Student: The target is a SnoaL-like domain-containing protein, with this sequence: MASALPKPIAAYVEANAQLDVDGMLKPFAADAVLSDNGKRHEGHAELRTLFEDEVIAVKAIFTPDAVRHEDGQVVVEGPAHGDFKGSPIRFTYRFTLENDAIKALEITL

The starting binder is a nanobody: QLQLVESGGGLVQAGGSMRLSCAASGTIINYNMGWHRQAPGKQRELVARIDEVGTTYDDSVKGRFTISRDNTKNTVYLQMNSLKVEDTAVYYCAAESLKLFQPLDDGPDYWGQGTQVTVSS

Predicted structure:
């Protein structure tokens, strides 16, 4: 699985497994956009707030088990485990990469 | 920060009806909305909740109370029918932010100041 993940995505996954907000942010471009359930989070300040308040707070860890390339995106699927309702839940992460950084991430079920 | 202001409370006879309104200072589309109440000497309890998939009611009000929302007016309503003396309480509007992962001990992020409902026999 690690050899199938582009470097910025692998870095995000590794940092998330350590609940390391700084490490989770580092692979994102300064102007990156994350979309979850129709909500947009733009730039590192908003992403940090999202990660601290909604990911770290419930110790949510995403463990990829499938990777594919689709429509110019890297689509990564797997369970997320944590202290949240319905854990574990299978998510789909759609990454858009630019210059070896995460430019956009869309998270869906 | 979202501000919530309740209105419509007051005195009503048992068997009567009352409609509470909750005006929000901004868009409520990204929130799960609810009504809670606190009777004298009791803890605040959930009365009704409305989210994207439906509504949830406390058993004591099911069939008598209806929660609804108007996203264009940023307003949530609680229609209370067949009121009983035990429905006497301060009623609070509450908003819970939609989250990527919903906490196990999830609770409202914003509260109104409350409106008194008094049901007389």
């Amino acid at each position: 699985m690690a050899s199938a993940l582009p470097k910025p995505i692998a870095a995000y996954v590794e940092a998330n497994a350590q609940l390391d907000v700084d490490g989770m942010l580092k692979p994102f471009a300064a102007d990156a956009v994350l979309s979850d359930n129709g909500k947009r989070h733009e730039g590192h300040a908003e992403l940090r707030t999202l990660f601290e308040d909604e990911v770290i707070a419930v110790k949510a860890i995403f463990t990829p088990d499938a990777v594919r390339h689709e429509d110019g995106q890297v689509v990564v699927e797997g369970p997320a485990h944590g202290d949240f309702k319905g854990s574990p839940i299978r998510f789909t992460y759609r990454f858009t990469l630019e210059n070896d950084a995460i430019k956009a991430l869309e998270i869906t079920l | 920060q979202l501000q919530l202001v309740e209105s419509g409370g007051g005195l009503v006879q048992a068997g009567g009806s009352m409609r509470l309104s909750c005006a929000a200072s901004g868009t409520i589309i990204n929130y799960n909305m609810g009504w809670h109440r606190q009777a004298p000497g009791k803890q605040r309890e959930l009365v009704a909740r409305i989210d994207e998939v439906g509504t949830t009611y406390d058993d004591s009000v099911k069939g008598r109370f209806t929660i609804s929302r108007d996203n264009t007016k940023n307003t949530v309503y609680l229609q209370m029918n067949s009121l009983k003396v035990e429905d006497t309480a301060v009623y609070y509007c509450a908003a819970e932010s939609l989250k990527l992962f919903q906490p196990l001990d999830d609770g409202p992020d914003y509260w109104g100041q409350g409106t008194q409902v008094t049901v007389s026999s």

Numbering runs sequentially along each chain, without an antibody scheme. Where do the two meet?

Tutor: The nanobody's CDR3 loop sets F101 among target V55, V58, A60, A80, F84 and F91, a hydrophobic patch. Neighbouring loop residues meet the target's charged D36, K39, E54 and K85. All structures and binding effects here are computed predictions, so experiments might show something different.

Student: What does the first step, L98E in CDR3, do?

Tutor: It is predicted to be tolerated, ranking about level with the start, which remains the current lead. Either residue makes a backbone hydrogen bond to target K39, which may explain the indifference. Elsewhere, binder E52 gains a hydrogen bond to target N37, while binder N30 loses contact with target K39.

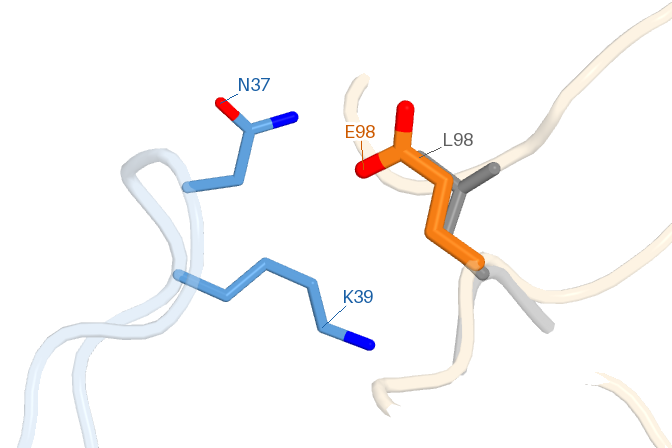
L98E near target N37 and K39, with the old side chain gray, the new one orange and target residues blue. Here and below, any dashes link polar atoms that lie close in one sampled model; the discussion ignores those that don't recur across predictions.

Student: What about K99N+D106E, both in CDR3?

Tutor: The pair ranks worse. In the lead, K99 rests against target E54, and D106 only grazes target K85. The variant has no reliable pose, and neither mutation can be blamed alone.

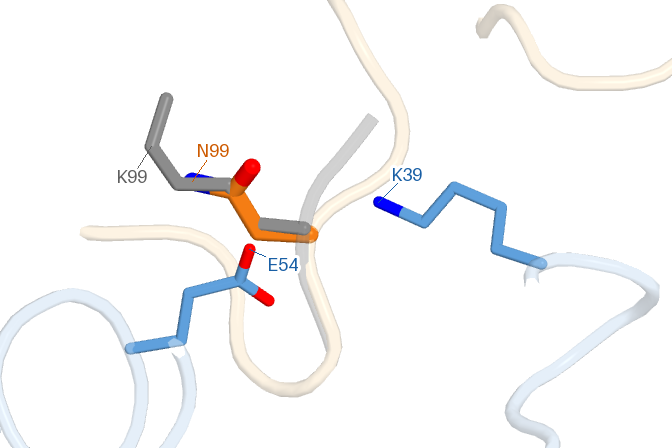
K99N with target K39 and E54.

Student: And L98I+L104K?

Tutor: Predicted binding is reduced. L98 has its backbone bond to target K39, and L104 lies against target D83, F84 and K85. A lysine might be repelled by K85, but the mutations come together and the new pose is uncertain.

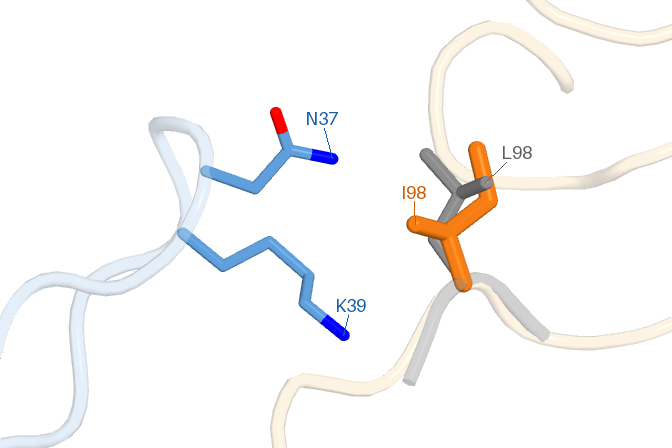
L98I near target N37 and K39, with the variant laid onto the earlier design's pose.

Student: How does F101V fare?

Tutor: It ranks far worse. Valine is probably too small to fill the hydrophobic patch that the phenylalanine ring occupies, though the variant cannot be placed with confidence.

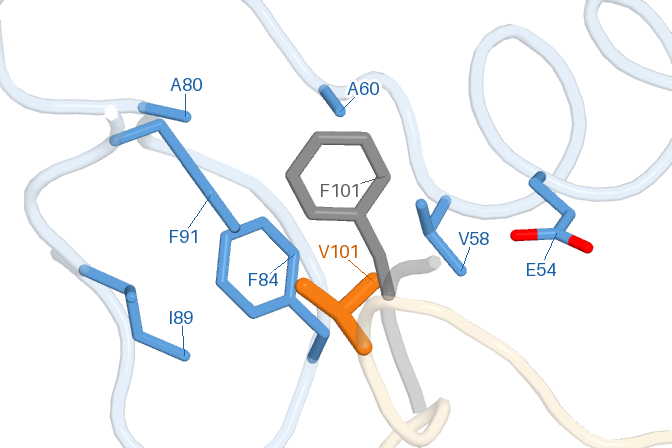
F101V among target residues including V58, A60, A80, F84 and F91.

Student: What happens with K99D?

Tutor: It is predicted to be severely damaging. A negative side chain replaces a positive one beside target E54. Repulsion is a plausible cause, but there is no dependable pose to check.

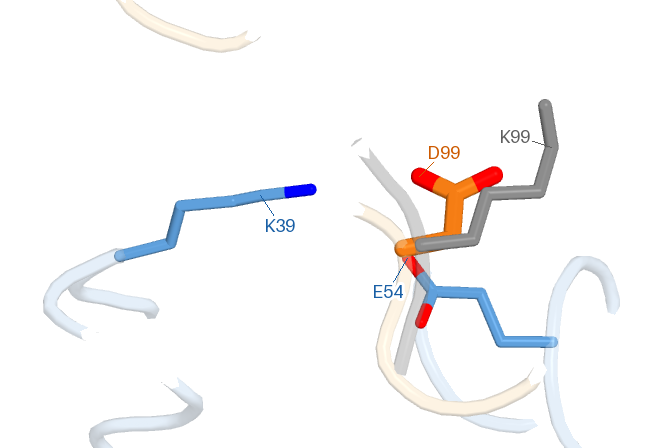
K99D beside target K39 and E54.

Student: What does E52L do in CDR2?

Tutor: Predicted binding is improved, making this the current lead. Glutamate has no steady target contact, whereas leucine rests against target N37. Removing a negative charge near target D36 may also help. Around target K85, binder E96 gains a salt bridge and D106 a backbone hydrogen bond, although binder R49 brings a like charge close.

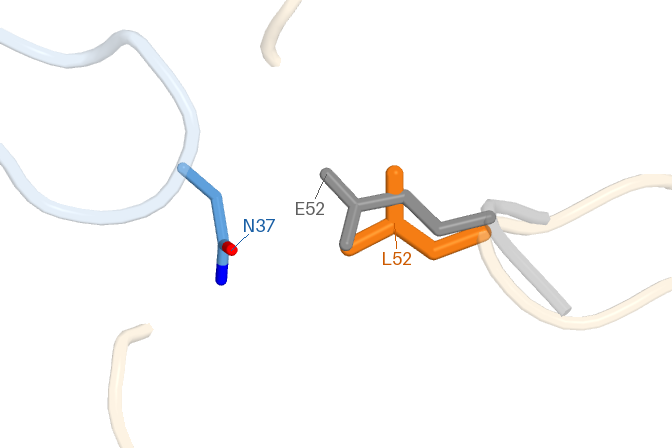
E52L beside target N37, with the old binder laid onto the new pose.

Student: And V53L, next door?

Tutor: It ranks far better and joins E52L in the current lead. Valine makes no consistent contact, but leucine reaches target I89. Its extra carbon probably lets the two hydrophobic side chains meet and exclude water.

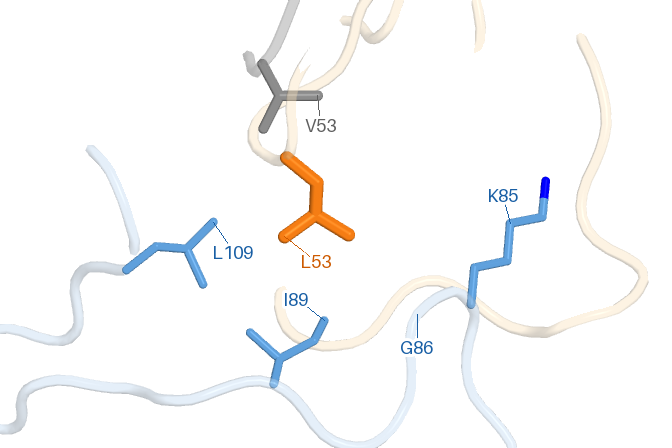
V53L with target K85, G86, I89 and L109.

Student: How about N30D in CDR1?

Tutor: That is predicted to be damaging. Both residues sit against target K39, so the contacts don't explain the loss. A nearby opposite charge does not guarantee a gain.

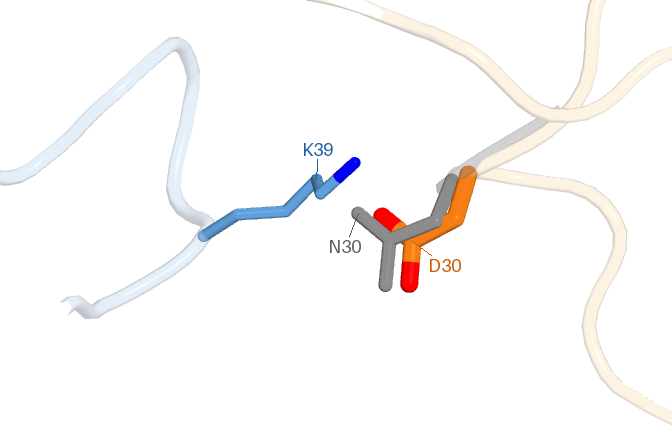
N30D beside target K39.

Student: What is the result of Q102D?

Tutor: Predicted binding is sharply reduced. Both residues touch target K85 and make the same backbone-to-backbone hydrogen bond with it, leaving the cause unclear. Perhaps another acid is unwelcome where binder E96 and D106 already gather.

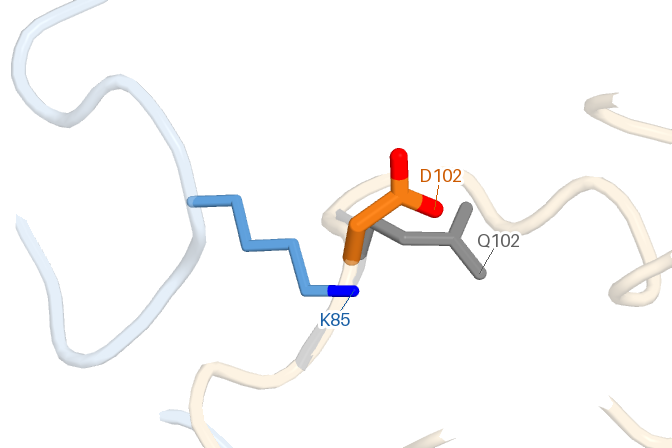
Q102D beside target K85.

Student: What comes of L52R+L98Q?

Tutor: This step is predicted to be advantageous, and both mutations enter the current lead. Position 52 trades leucine's contacts with target N37 and L109 for a salt bridge to target D36. Q98 keeps the backbone bond to target K39 and adds a hydrogen bond to target N37, whose backbone now also bonds to binder N30. This step alone cannot divide the credit.

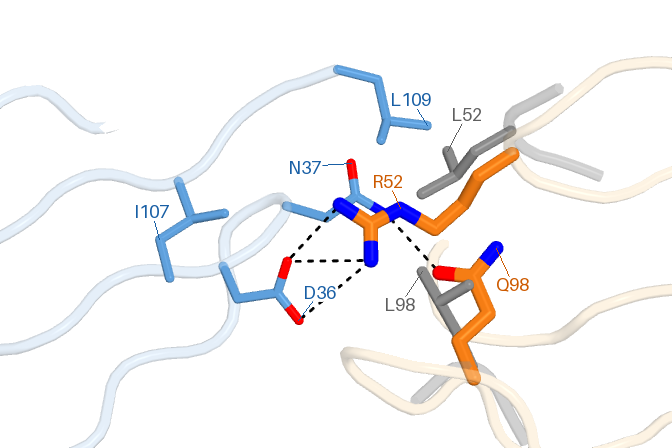
L52R+L98Q with target D36, N37, I107 and L109.

Student: And R52L, with Q98 left in place?

Tutor: Predicted binding is essentially unchanged, so the lead keeps R52. Leucine gives up the salt bridge and returns to target N37 and L109. Since either residue serves, L98Q probably accounts for the previous gain. Yet Q98 loses its bond to target N37 here, so that bond alone is an unlikely explanation.

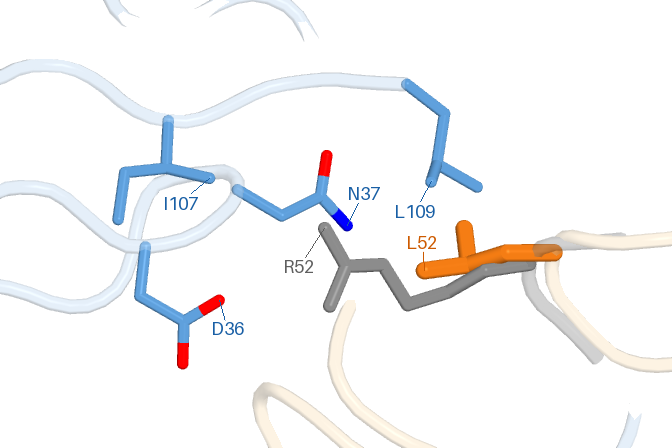
R52L with target D36, N37, I107 and L109.

Student: What about L100N?

Tutor: It ranks much worse. Leucine lies against target D36 and I107. Asparagine keeps the backbone bond to target E54, touches target D36 and L50, and hydrogen-bonds to target D36 and H41. However, the I107 contact goes, as does binder N30's bond to target N37. The new polar bonds probably fail to repay the lost hydrophobic packing and the cost of stripping water from an amide.

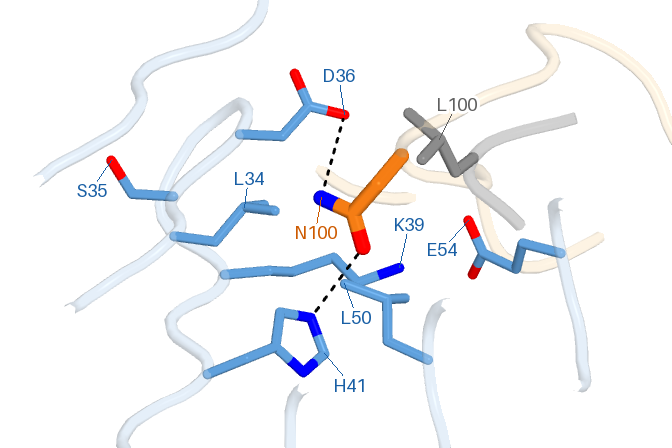
L100N among target residues including D36, H41, L50 and E54.

Student: How does L53F compare?

Tutor: Predicted binding is reduced. Phenylalanine retains target I89 and adds target F91 and L109, so the contacts alone don't account for it. The rigid ring may fit less comfortably than leucine.

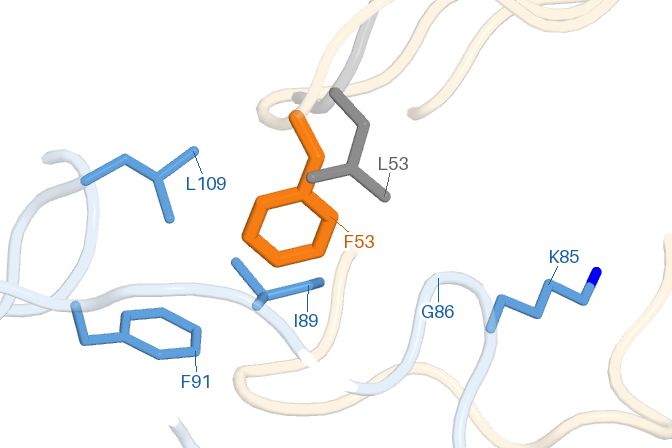
L53F with target K85, G86, I89, F91 and L109.

Student: And R52Q+L53Q?

Tutor: Together they rank worse. Q52 touches and hydrogen-bonds to target N37 in place of the salt bridge to target D36, and binder N30 loses its bond to N37. Q53 still meets target I89, but a polar amide probably suits it less than leucine does. Either mutation could be responsible.

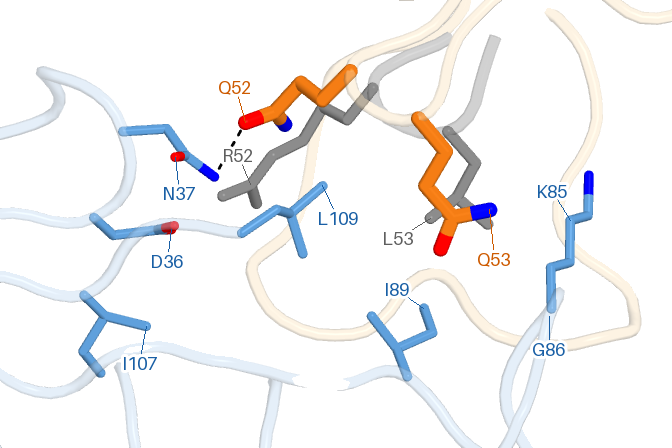
R52Q+L53Q among target residues including D36, N37, I89 and L109.

Student: What does K99W+P103G do?

Tutor: The combination is predicted to be highly damaging. It removes the lysine beside target E54 and the proline against target V58, and glycine may also loosen the loop. No trustworthy pose emerges, and these effects cannot be separated.

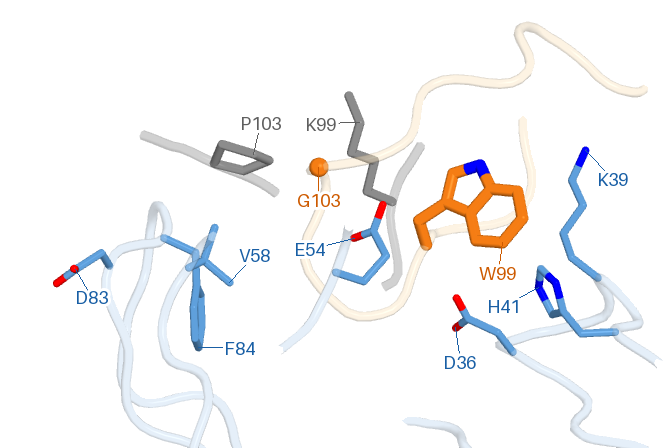
K99W+P103G among target residues including E54, V58 and F84.

Student: What about F101V on the current lead?

Tutor: It ranks worse. Valine still touches target F84 and F91 but loses target V55, V58, A60 and A80, consistent with an underfilled patch. The penalty is smaller than in the starting design, perhaps because the contacts added since then help hold the binder in place.

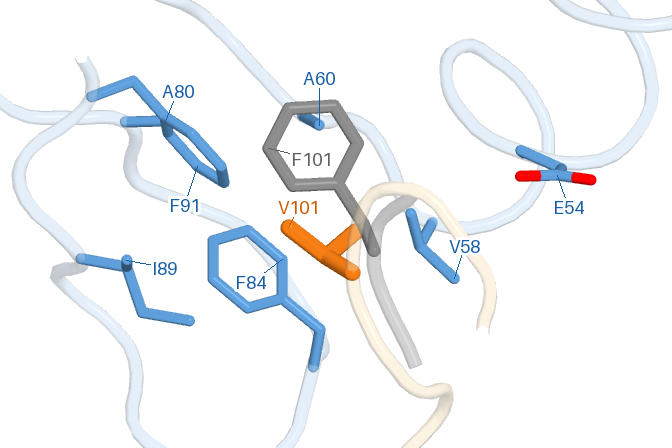
F101V with target residues including V58, A60, A80, F84 and F91.

Student: Which design ranks best overall?

Tutor: The one carrying E52R+V53L+L98Q. It ranks far better than the start, and its interface is predicted with confidence. Its sequence is: QLQLVESGGGLVQAGGSMRLSCAASGTIINYNMGWHRQAPGKQRELVARIDRLGTTYDDSVKGRFTISRDNTKNTVYLQMNSLKVEDTAVYYCAAESQKLFQPLDDGPDYWGQGTQVTVSS

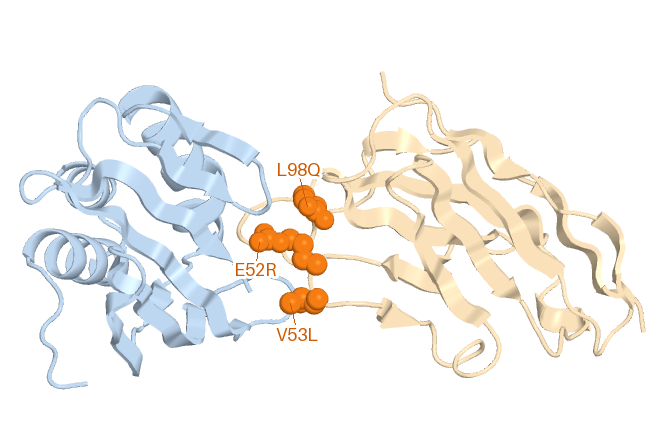
The whole final complex, with the target pale blue, the binder pale orange and side chains that differ from the start as orange spheres.

Student: So what does this target want from a binder?

Tutor: The predictions favor a hydrophobic centre in CDR3, with a large ring at 101 for the patch around target F84 and F91, and leucine at 100 against target I107. Around it, they favor lysine at 99 beside target E54, glutamine at 102 along target K85, and probably glutamine at 98. Binder P103 and L104 add packing, though neither is varied alone, while E96 and D106 engage target K85.

In CDR2, leucine at 53 appears to suit target I89 better than the smaller valine or larger phenylalanine, and position 52 accepts either arginine or leucine. The predictions argue against acidic residues at binder positions 30, 52, 99 and 102, asparagine at 100, and shrinking 101 to valine.